# Reading a nanobody interface with a VapC toxin

How does a binder cover a surface where oily side chains lie beside acids and bases? Burying nonpolar groups generally pays, but burying a charge or a polar group costs energy unless a partner replaces the lost water. That is the problem posed by this site on a VapC family toxin from a Chitinophagaceae type II toxin-antitoxin system.

The target: MVNRYLLDTNIIIARFDESLPEKGKNFLDKIGSELSVITRIELLGWGSLTVETYIRMTDFVNDSIVYLLTESITRKAIDLRQTFKRLKTPDAIIAATAIEHGLALVTRNLDDFKQIPGLTIIKPFDLN

The starting nanobody: EVQLVESGGGLVQAGGSLRLSCVASGIDISDYYMAWYRQPPGNERDWVATIYDDRTGYADSVKGRFTVSRDNAKNTLYLQMNSLEPEDTATYYCWDFTRDIWGQGTLVTVSS

Backbone model:
């Protein structure tokens, strides 16, 4: 079983949603937080964030390992985009980060990553 | 003033379709993280669908039947609901993550 997990924007926002199942929240509370630089940009880059939300997301990012866009990740992202024509560059970088670091991608529900070879996907809010 | 206003709810027979709208005023919702939630009568609010940039996601209970989309020119978020079931009966809300703002909701009733 993969011991390390890469979190995307959607799952991070979902963690703070009180309406979601406790089983998925408990899973997220037990794992370390590792992010692509893309996810850091997405969480913090909205121009209309309230001060409270910005502080909350900044604290989360500061407690996380954030993976930069290295040459190996870049080359993998290029290969993924060549193979999967509908895969957008931000998603290719997220997938490449997970693959190159041996991480399972934890997401709530995004179809963008389906069927990428070498990418393990965990959907914690779909767990029985 | 910033407002989200849902519309398009109503009574529909099982198997039918509805399209909900969420019109934003006072803010630009283009490409921001937006979501639809629903609250069945007497129950807690459940997540339905999410959209940000060109990414979408759906709860398993609605996947394949519901489609979230956005028209940036109209500053409007949509939820297309097909193959409706009585279990879809709920008040549907739109949510803006960046401002933590909810609409007032629109009631959908699906009769058998």
């Amino acid at each position: 079983m993969v011991n390390r997990y890469l979190l995307d924007t959607n799952i991070i926002i979902a963690r703070f949603d009180e309406s979601l199942p406790e089983k998925g929240k408990n899973f997220l509370d037990k794992i370390g937080s590792e992010l692509s630089v893309i996810t850091r940009i997405e969480l913090l880059g909205w121009g209309s964030l309230t001060v409270e939300t910005y502080i909350r997301m900044t604290d989360f990012v500061n407690d996380s390992i954030v993976y930069l866009l290295t040459e190996s990740i870049t080359r993998k992202a290029i290969d993924l985009r060549q193979t999967f024509k509908r895969l957008k560059t931000p998603d290719a970088i997220i997938a490449a980060t997970a693959i190159e670091h041996g991480l399972a991608l934890v997401t709530r529900n995004l179809d963008d990553f389906k069927q990428i070879p070498g990418l393990t996907i965990i959907k914690p809010f779909d767990l029985n | 003033e910033v407002q989200l206003v849902e519309s398009g709810g109503g009574l529909v027979q099982a198997g039918g379709s509805l399209r909900l709208s969420c019109v934003a005023s006072g803010i630009d919702i283009s490409d921001y993280y937006m979501a639809w939630y629903r609250q069945p009568p007497g129950n807690e609010r459940d997540w339905v669908a999410t959209i940000y940039d060109d990414r979408t996601g759906y709860a398993d209970s609605v996947k394949g039947r519901f489609t979230v989309s956005r028209d940036n020119a109209k500053n409007t978020l949509y939820l297309q609901m097909n193959s409706l079931e009585p279990e879809d009966t709920a008040t549907y809300y739109c949510w803006d993550f960046t401002r933590d703002i909810w609409g007032q909701g629109t009631l959908v009733t699906v009769s058998s």

Every structure here is computed, and every outcome reflects a prediction about the interface, with nothing measured. Numbering is sequential along each chain and follows no antibody scheme. Each variant carries substitutions in the nanobody and is compared with the reference, the best design so far.

## The aromatic patch and the acidic pair

What is the predicted verdict on Y33W/F97L? Very unfavorable: much weaker binding. In the reference, binder Tyr33 hydrogen-bonds to target Asn10 and Arg108, and both it and binder Phe97 lie against target Ile13 and Trp46. With one ring enlarged and the other removed, the nanobody cannot be placed reliably. Either substitution could be responsible.

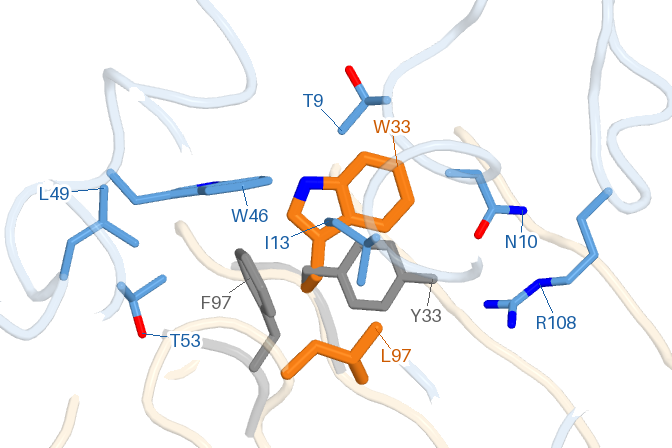
Y33W/F97L is overlaid on the earlier pose, with old side chains gray, new ones orange and target residues, including Asn10, Ile13 and Trp46, blue. Dashes in these pictures mark polar contacts in a single prediction; only those that persist from model to model count as bonds in the text.

Is Y52V/D54S/R55Y a gain or a loss? A large predicted loss, with no dependable pose. Binder Tyr52 normally rests on target Thr9 and Asn10, Asp54 meets target Lys88, and Arg55 forms salt bridges with target Glu42 and Asp91. Depriving those acids of a positive partner is plausibly costly, though the three effects cannot be separated.

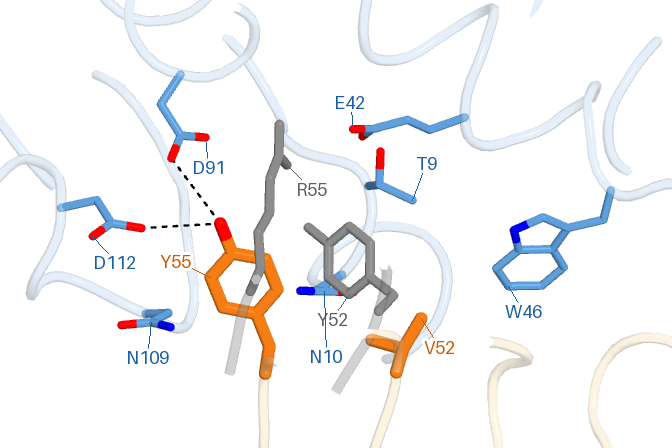
Y52V and R55Y appear with target Thr9, Asn10, Glu42 and Asp91.

What does Y33E do to the modelled complex? It weakens it severely, leaving the pose uncertain. Glutamate probably cannot replace a ring against target Ile13 and Trp46, even with the target's positive Arg108 nearby.

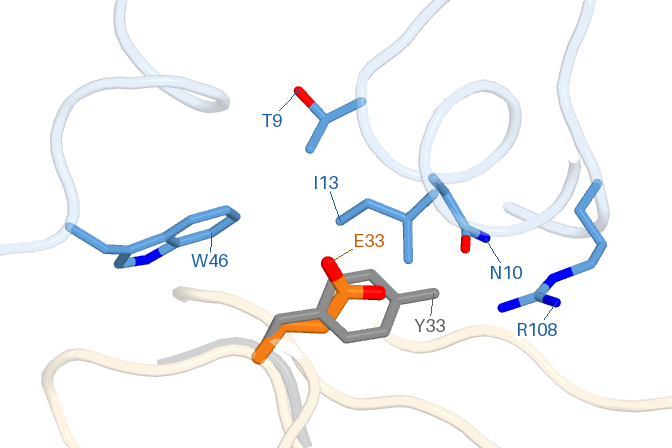
Y33E is overlaid on the earlier pose beside target Ile13, Trp46 and Arg108.

Is D53Y predicted to improve on the reference? Yes, and it becomes the new reference. Binder Asp53 sits near target Glu42, acid against acid. Tyrosine instead packs against Glu42 and target Trp46 and hydrogen-bonds to the latter, as the backbone of binder Asp31 now does too. The likely benefit is twofold: repulsion relieved and surface covered.

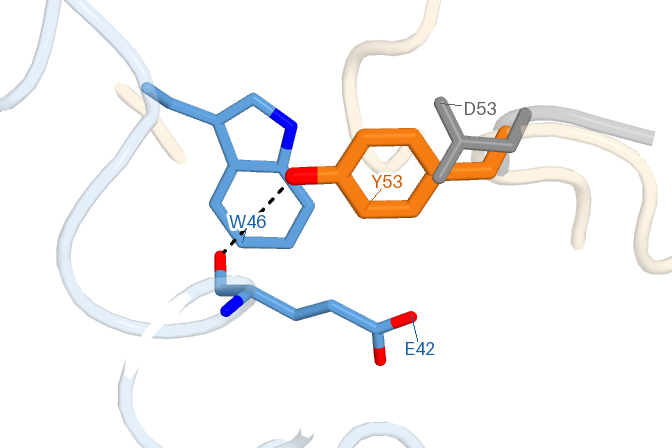
D53Y appears with target Glu42 and Trp46.

## The loops around target Ser48 and Asn109

How does the prediction judge T98P? Unfavorably: weaker binding. Like threonine, proline at this CDR3 position touches target Trp46 and Leu49 and keeps a backbone hydrogen bond with target Thr50. Its contact with target Ser48 disappears, however, as does binder Tyr52's hydrogen bond to target Asn10, and those losses may explain the decline.

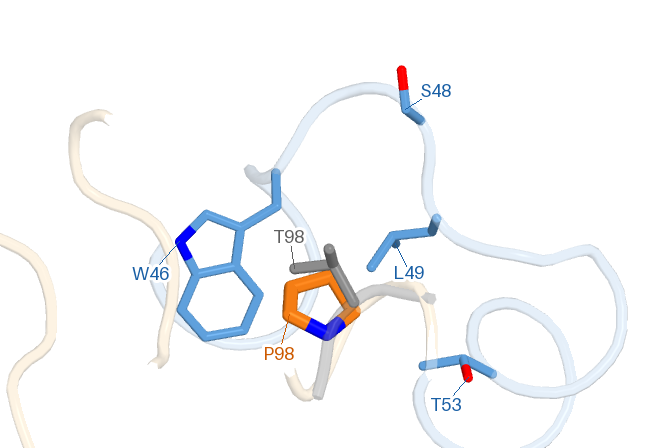
T98P appears with target Trp46, Ser48 and Leu49.

Does D54E/R55S/G57Q gain or lose predicted affinity? It loses heavily, and no clear pose emerges. In the reference, binder Asp54 forms a salt bridge with target Lys88, Arg55 pairs with the target's acids, and Gly57 grazes target Asn109 and Leu110. The missing arginine is again a suspect, but so are the two longer side chains.

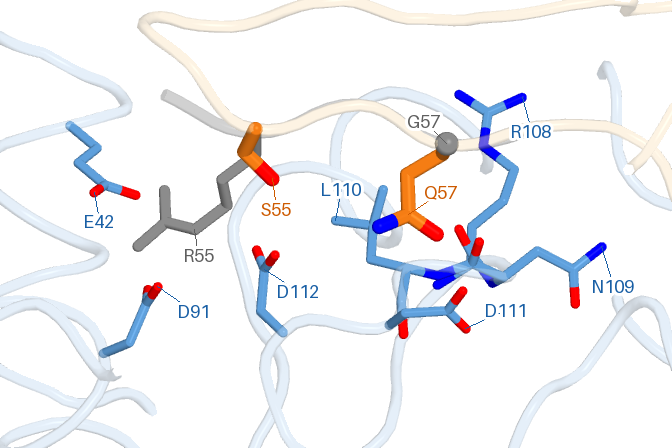
R55S and G57Q are overlaid on the earlier pose near target Glu42, Asp91 and Asn109.

What does I27H do to the computed strength of the complex? Nothing notable, so the reference stands. Binder Ile27 touches target Ser48, whereas histidine finds no lasting partner. Elsewhere, gains and losses may cancel: binder Tyr33, for example, trades a hydrogen bond with target Arg108 for one with Asn10.

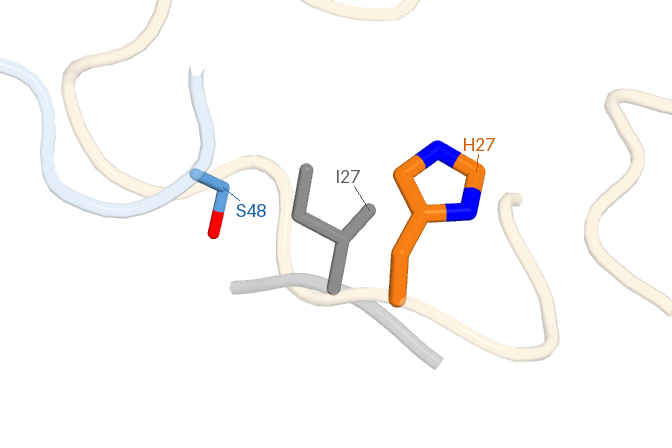
I27H appears with target Ser48.

Is A59T expected to be an improvement? No, it is roughly equal and is not kept. Neither alanine nor threonine makes steady contact with the target from this CDR2 position, which fits the indifference.

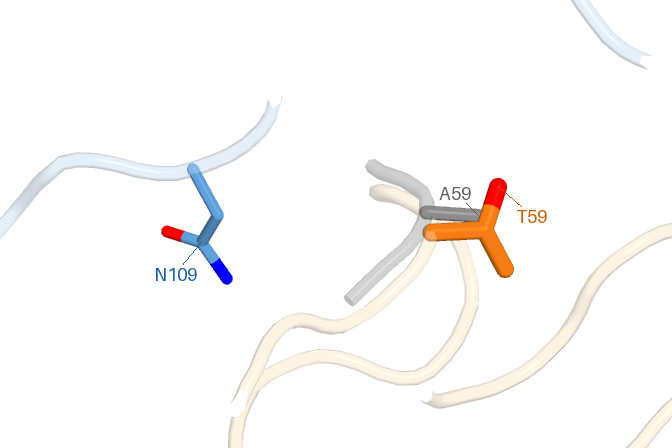
A59T appears with target Asn109.

## The rings and their neighbors around target Trp46

What is the computed verdict on Y33F/Y58F? Unfavorable: weaker binding. Binder Phe33 preserves the packing on target Asn10, Ile13 and Trp46 but has no hydroxyl for target Arg108, while Phe58 loses a faint contact with target Asn109. The hydroxyl at 33 seems the likelier cause, although it is not tested alone.

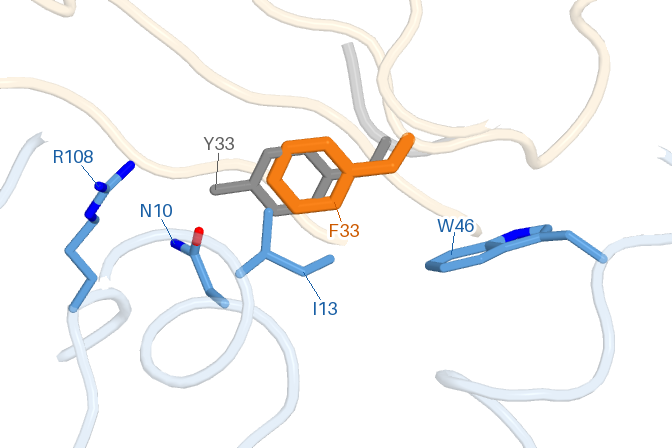
Y33F appears with target Asn10, Ile13, Trp46 and Arg108.

Would you call R99H a gain or a loss? The prediction is a large loss, with no reliable placement. Binder Arg99 lies along target Ser48 and Thr50 and hydrogen-bonds to the Ser48 backbone. Histidine, shorter and mostly neutral, probably cannot reproduce that reach.

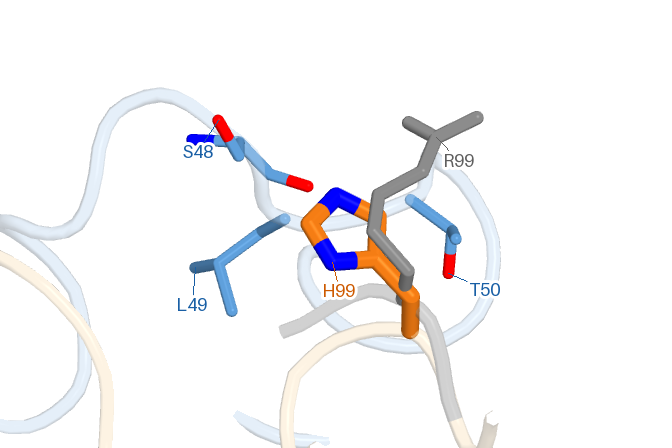
R99H is overlaid on the earlier pose beside target Ser48, Leu49 and Thr50.

How does Y52N affect the modelled complex? It weakens it greatly, and the pose becomes doubtful. Binder Tyr52 spans target Thr9, Asn10, Trp46 and Leu110, with a hydrogen bond to Asn10. Asparagine can also form hydrogen bonds, so the ring's length and breadth appear to matter.

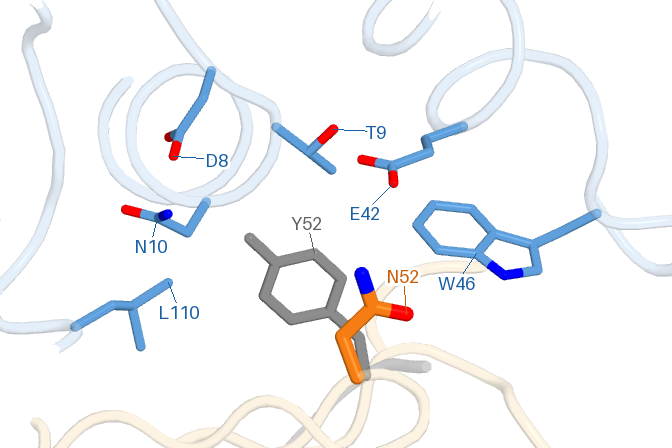
Y52N is overlaid on the earlier pose among target Thr9, Asn10, Trp46 and Leu110.

Does I27V improve on the reference? No, it is predicted to be a long step backward, with no settled pose. Valine is just one carbon smaller than the isoleucine that touches target Ser48, and histidine gives up that contact harmlessly. The contacts do not explain this result.

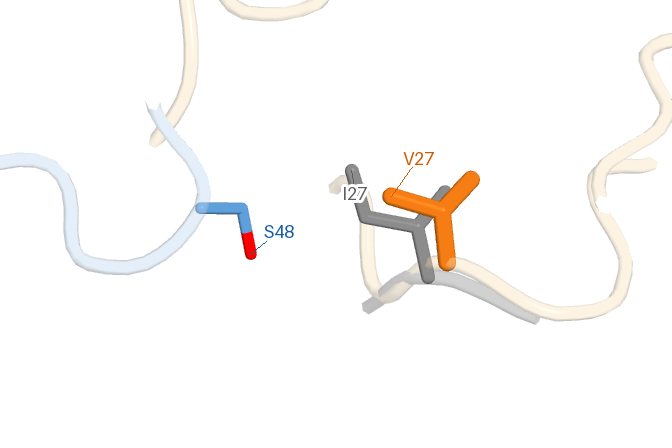
I27V is overlaid on the earlier pose near target Ser48.

What verdict does F97L receive alone? Very unfavorable: far weaker predicted binding and no trustworthy pose. Binder Phe97 nestles among target Ile13, Trp46, Leu49, Thr53 and Met57. Leucine is hydrophobic too, but presumably cannot fill this patch as a broad, flat ring does. This substitution could account for the loss with Y33W/F97L, so the effect of tryptophan at 33 remains unknown.

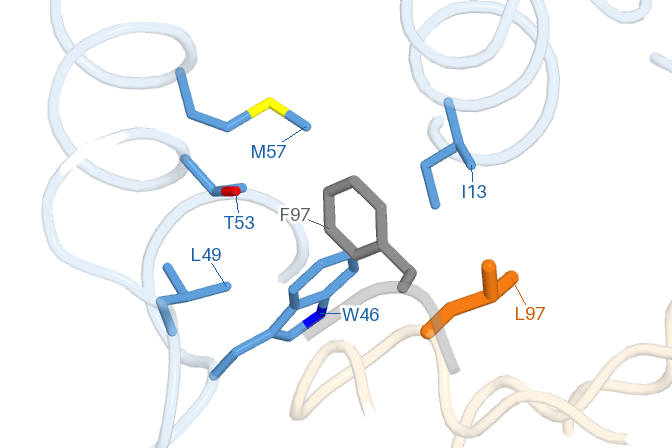
F97L appears with target Ile13, Trp46, Leu49, Thr53 and Met57.

## The charged face of CDR2

Is Y53W/R55F a gain or a loss for binding? A severe loss in the prediction, which cannot place the nanobody with confidence. Tryptophan may crowd the spot where binder Tyr53 meets target Glu42 and Trp46, and phenylalanine cannot form arginine's salt bridges. Every variant lacking Arg55 fares badly, though none changes it alone.

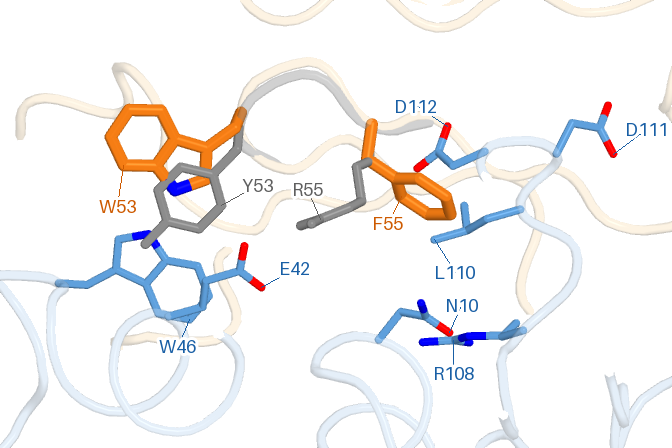
Y53W/R55F is overlaid on the earlier pose near target Glu42, Trp46 and Asp112.

What does D54N do to the predicted strength of the complex? It weakens it. Asparagine has nearly the shape of aspartate and still touches target Lys88, but the salt bridge is gone. So close a comparison suggests that the charge itself contributes.

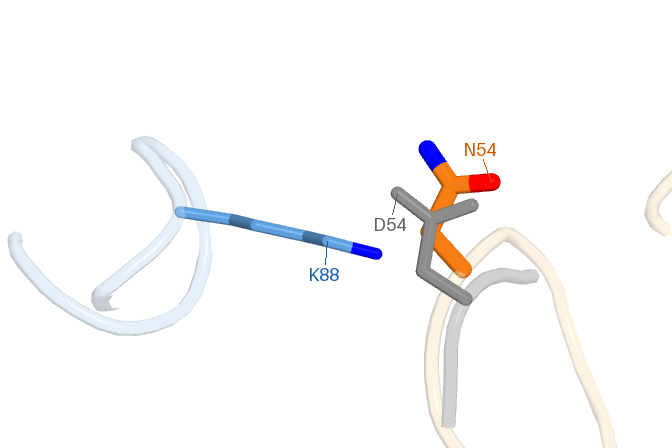
D54N appears with target Lys88.

## The contacts at target Ser48 and Asn109

Is Y32D/T56I/T98P predicted to beat the reference? Yes, and all three substitutions are carried forward with D53Y. Binder Asp32 gives up tyrosine's packing on target Trp46 and Ser48 but keeps a hydrogen bond to Ser48. Position 56 shifts a glancing contact from target Leu110 to Asn109, and binder Thr50 gains a hydrogen bond to target Arg108. Binder Pro98, unfavorable alone, here retains contact with target Ser48. Its effect may depend on its companions, and no single substitution can take the credit.

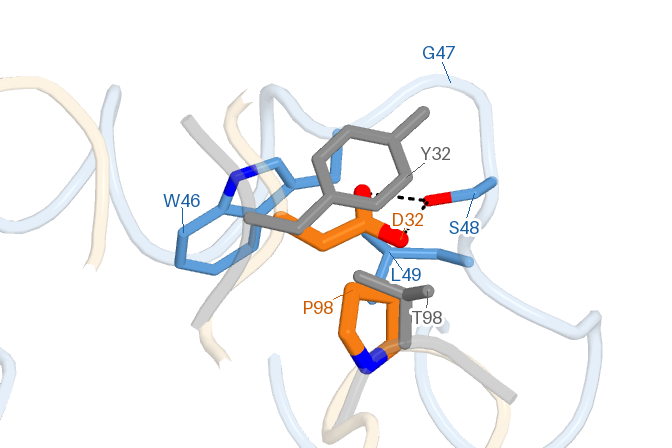
Y32D and T98P appear with target Trp46, Ser48 and Leu49.

What is the verdict on G57T/P98N? Favorable: stronger predicted binding, so both are kept. Binder Thr57 packs against target Asn109, which glycine only brushes. Binder Asn98 preserves proline's packing and the backbone bond with target Thr50, and adds a hydrogen bond to target Ser48. Either new contact may help, even as binder Thr50 and Tyr52 lose hydrogen bonds.

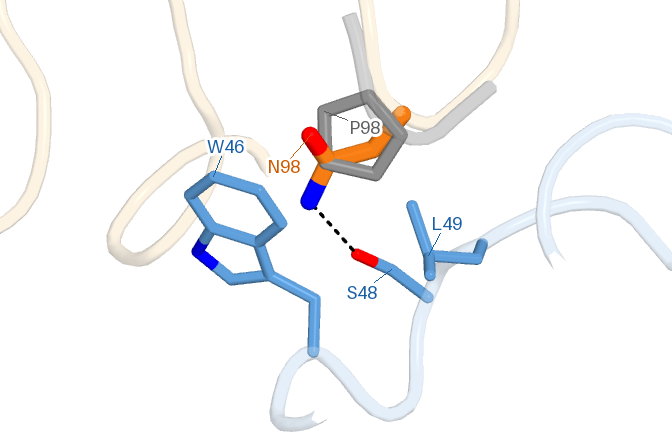
P98N appears with target Trp46, Ser48 and Leu49.

## The whole interface

The best design carries Y32D/D53Y/T56I/G57T/T98N. Its modelled interface is confident, and it is predicted to bind far better than the starting nanobody.

Its sequence: EVQLVESGGGLVQAGGSLRLSCVASGIDISDDYMAWYRQPPGNERDWVATIYYDRITYADSVKGRFTVSRDNAKNTLYLQMNSLEPEDTATYYCWDFNRDIWGQGTLVTVSS

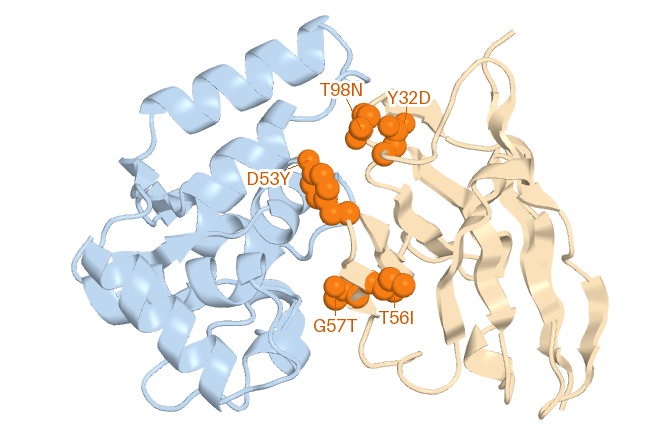
The final complex shows the target in pale blue and the binder in pale orange, with side chains that differ from the start as orange spheres.

So what does this target want? The predictions favor aromatic rings around its Asn10, Ile13 and Trp46: tyrosines at binder positions 33, 52 and 53, which can both pack and hydrogen-bond, and phenylalanine at 97. They favor complementary charges, with binder Asp54 facing target Lys88 and, on less direct evidence, binder Arg55 facing target Glu42 and Asp91. Along the target's Ser48 loop they favor binder Arg99 and the hydrogen-bonding Asp32 and Asn98, although those two, like Ile56 and Thr57, are supported only in combination.

They disfavor an acid beside target Glu42, smaller or charged replacements for the central rings, and neutralized salt bridges. Even substitutions that look conservative, such as F97L, D54N and the unexplained I27V, are best avoided on this predicted interface.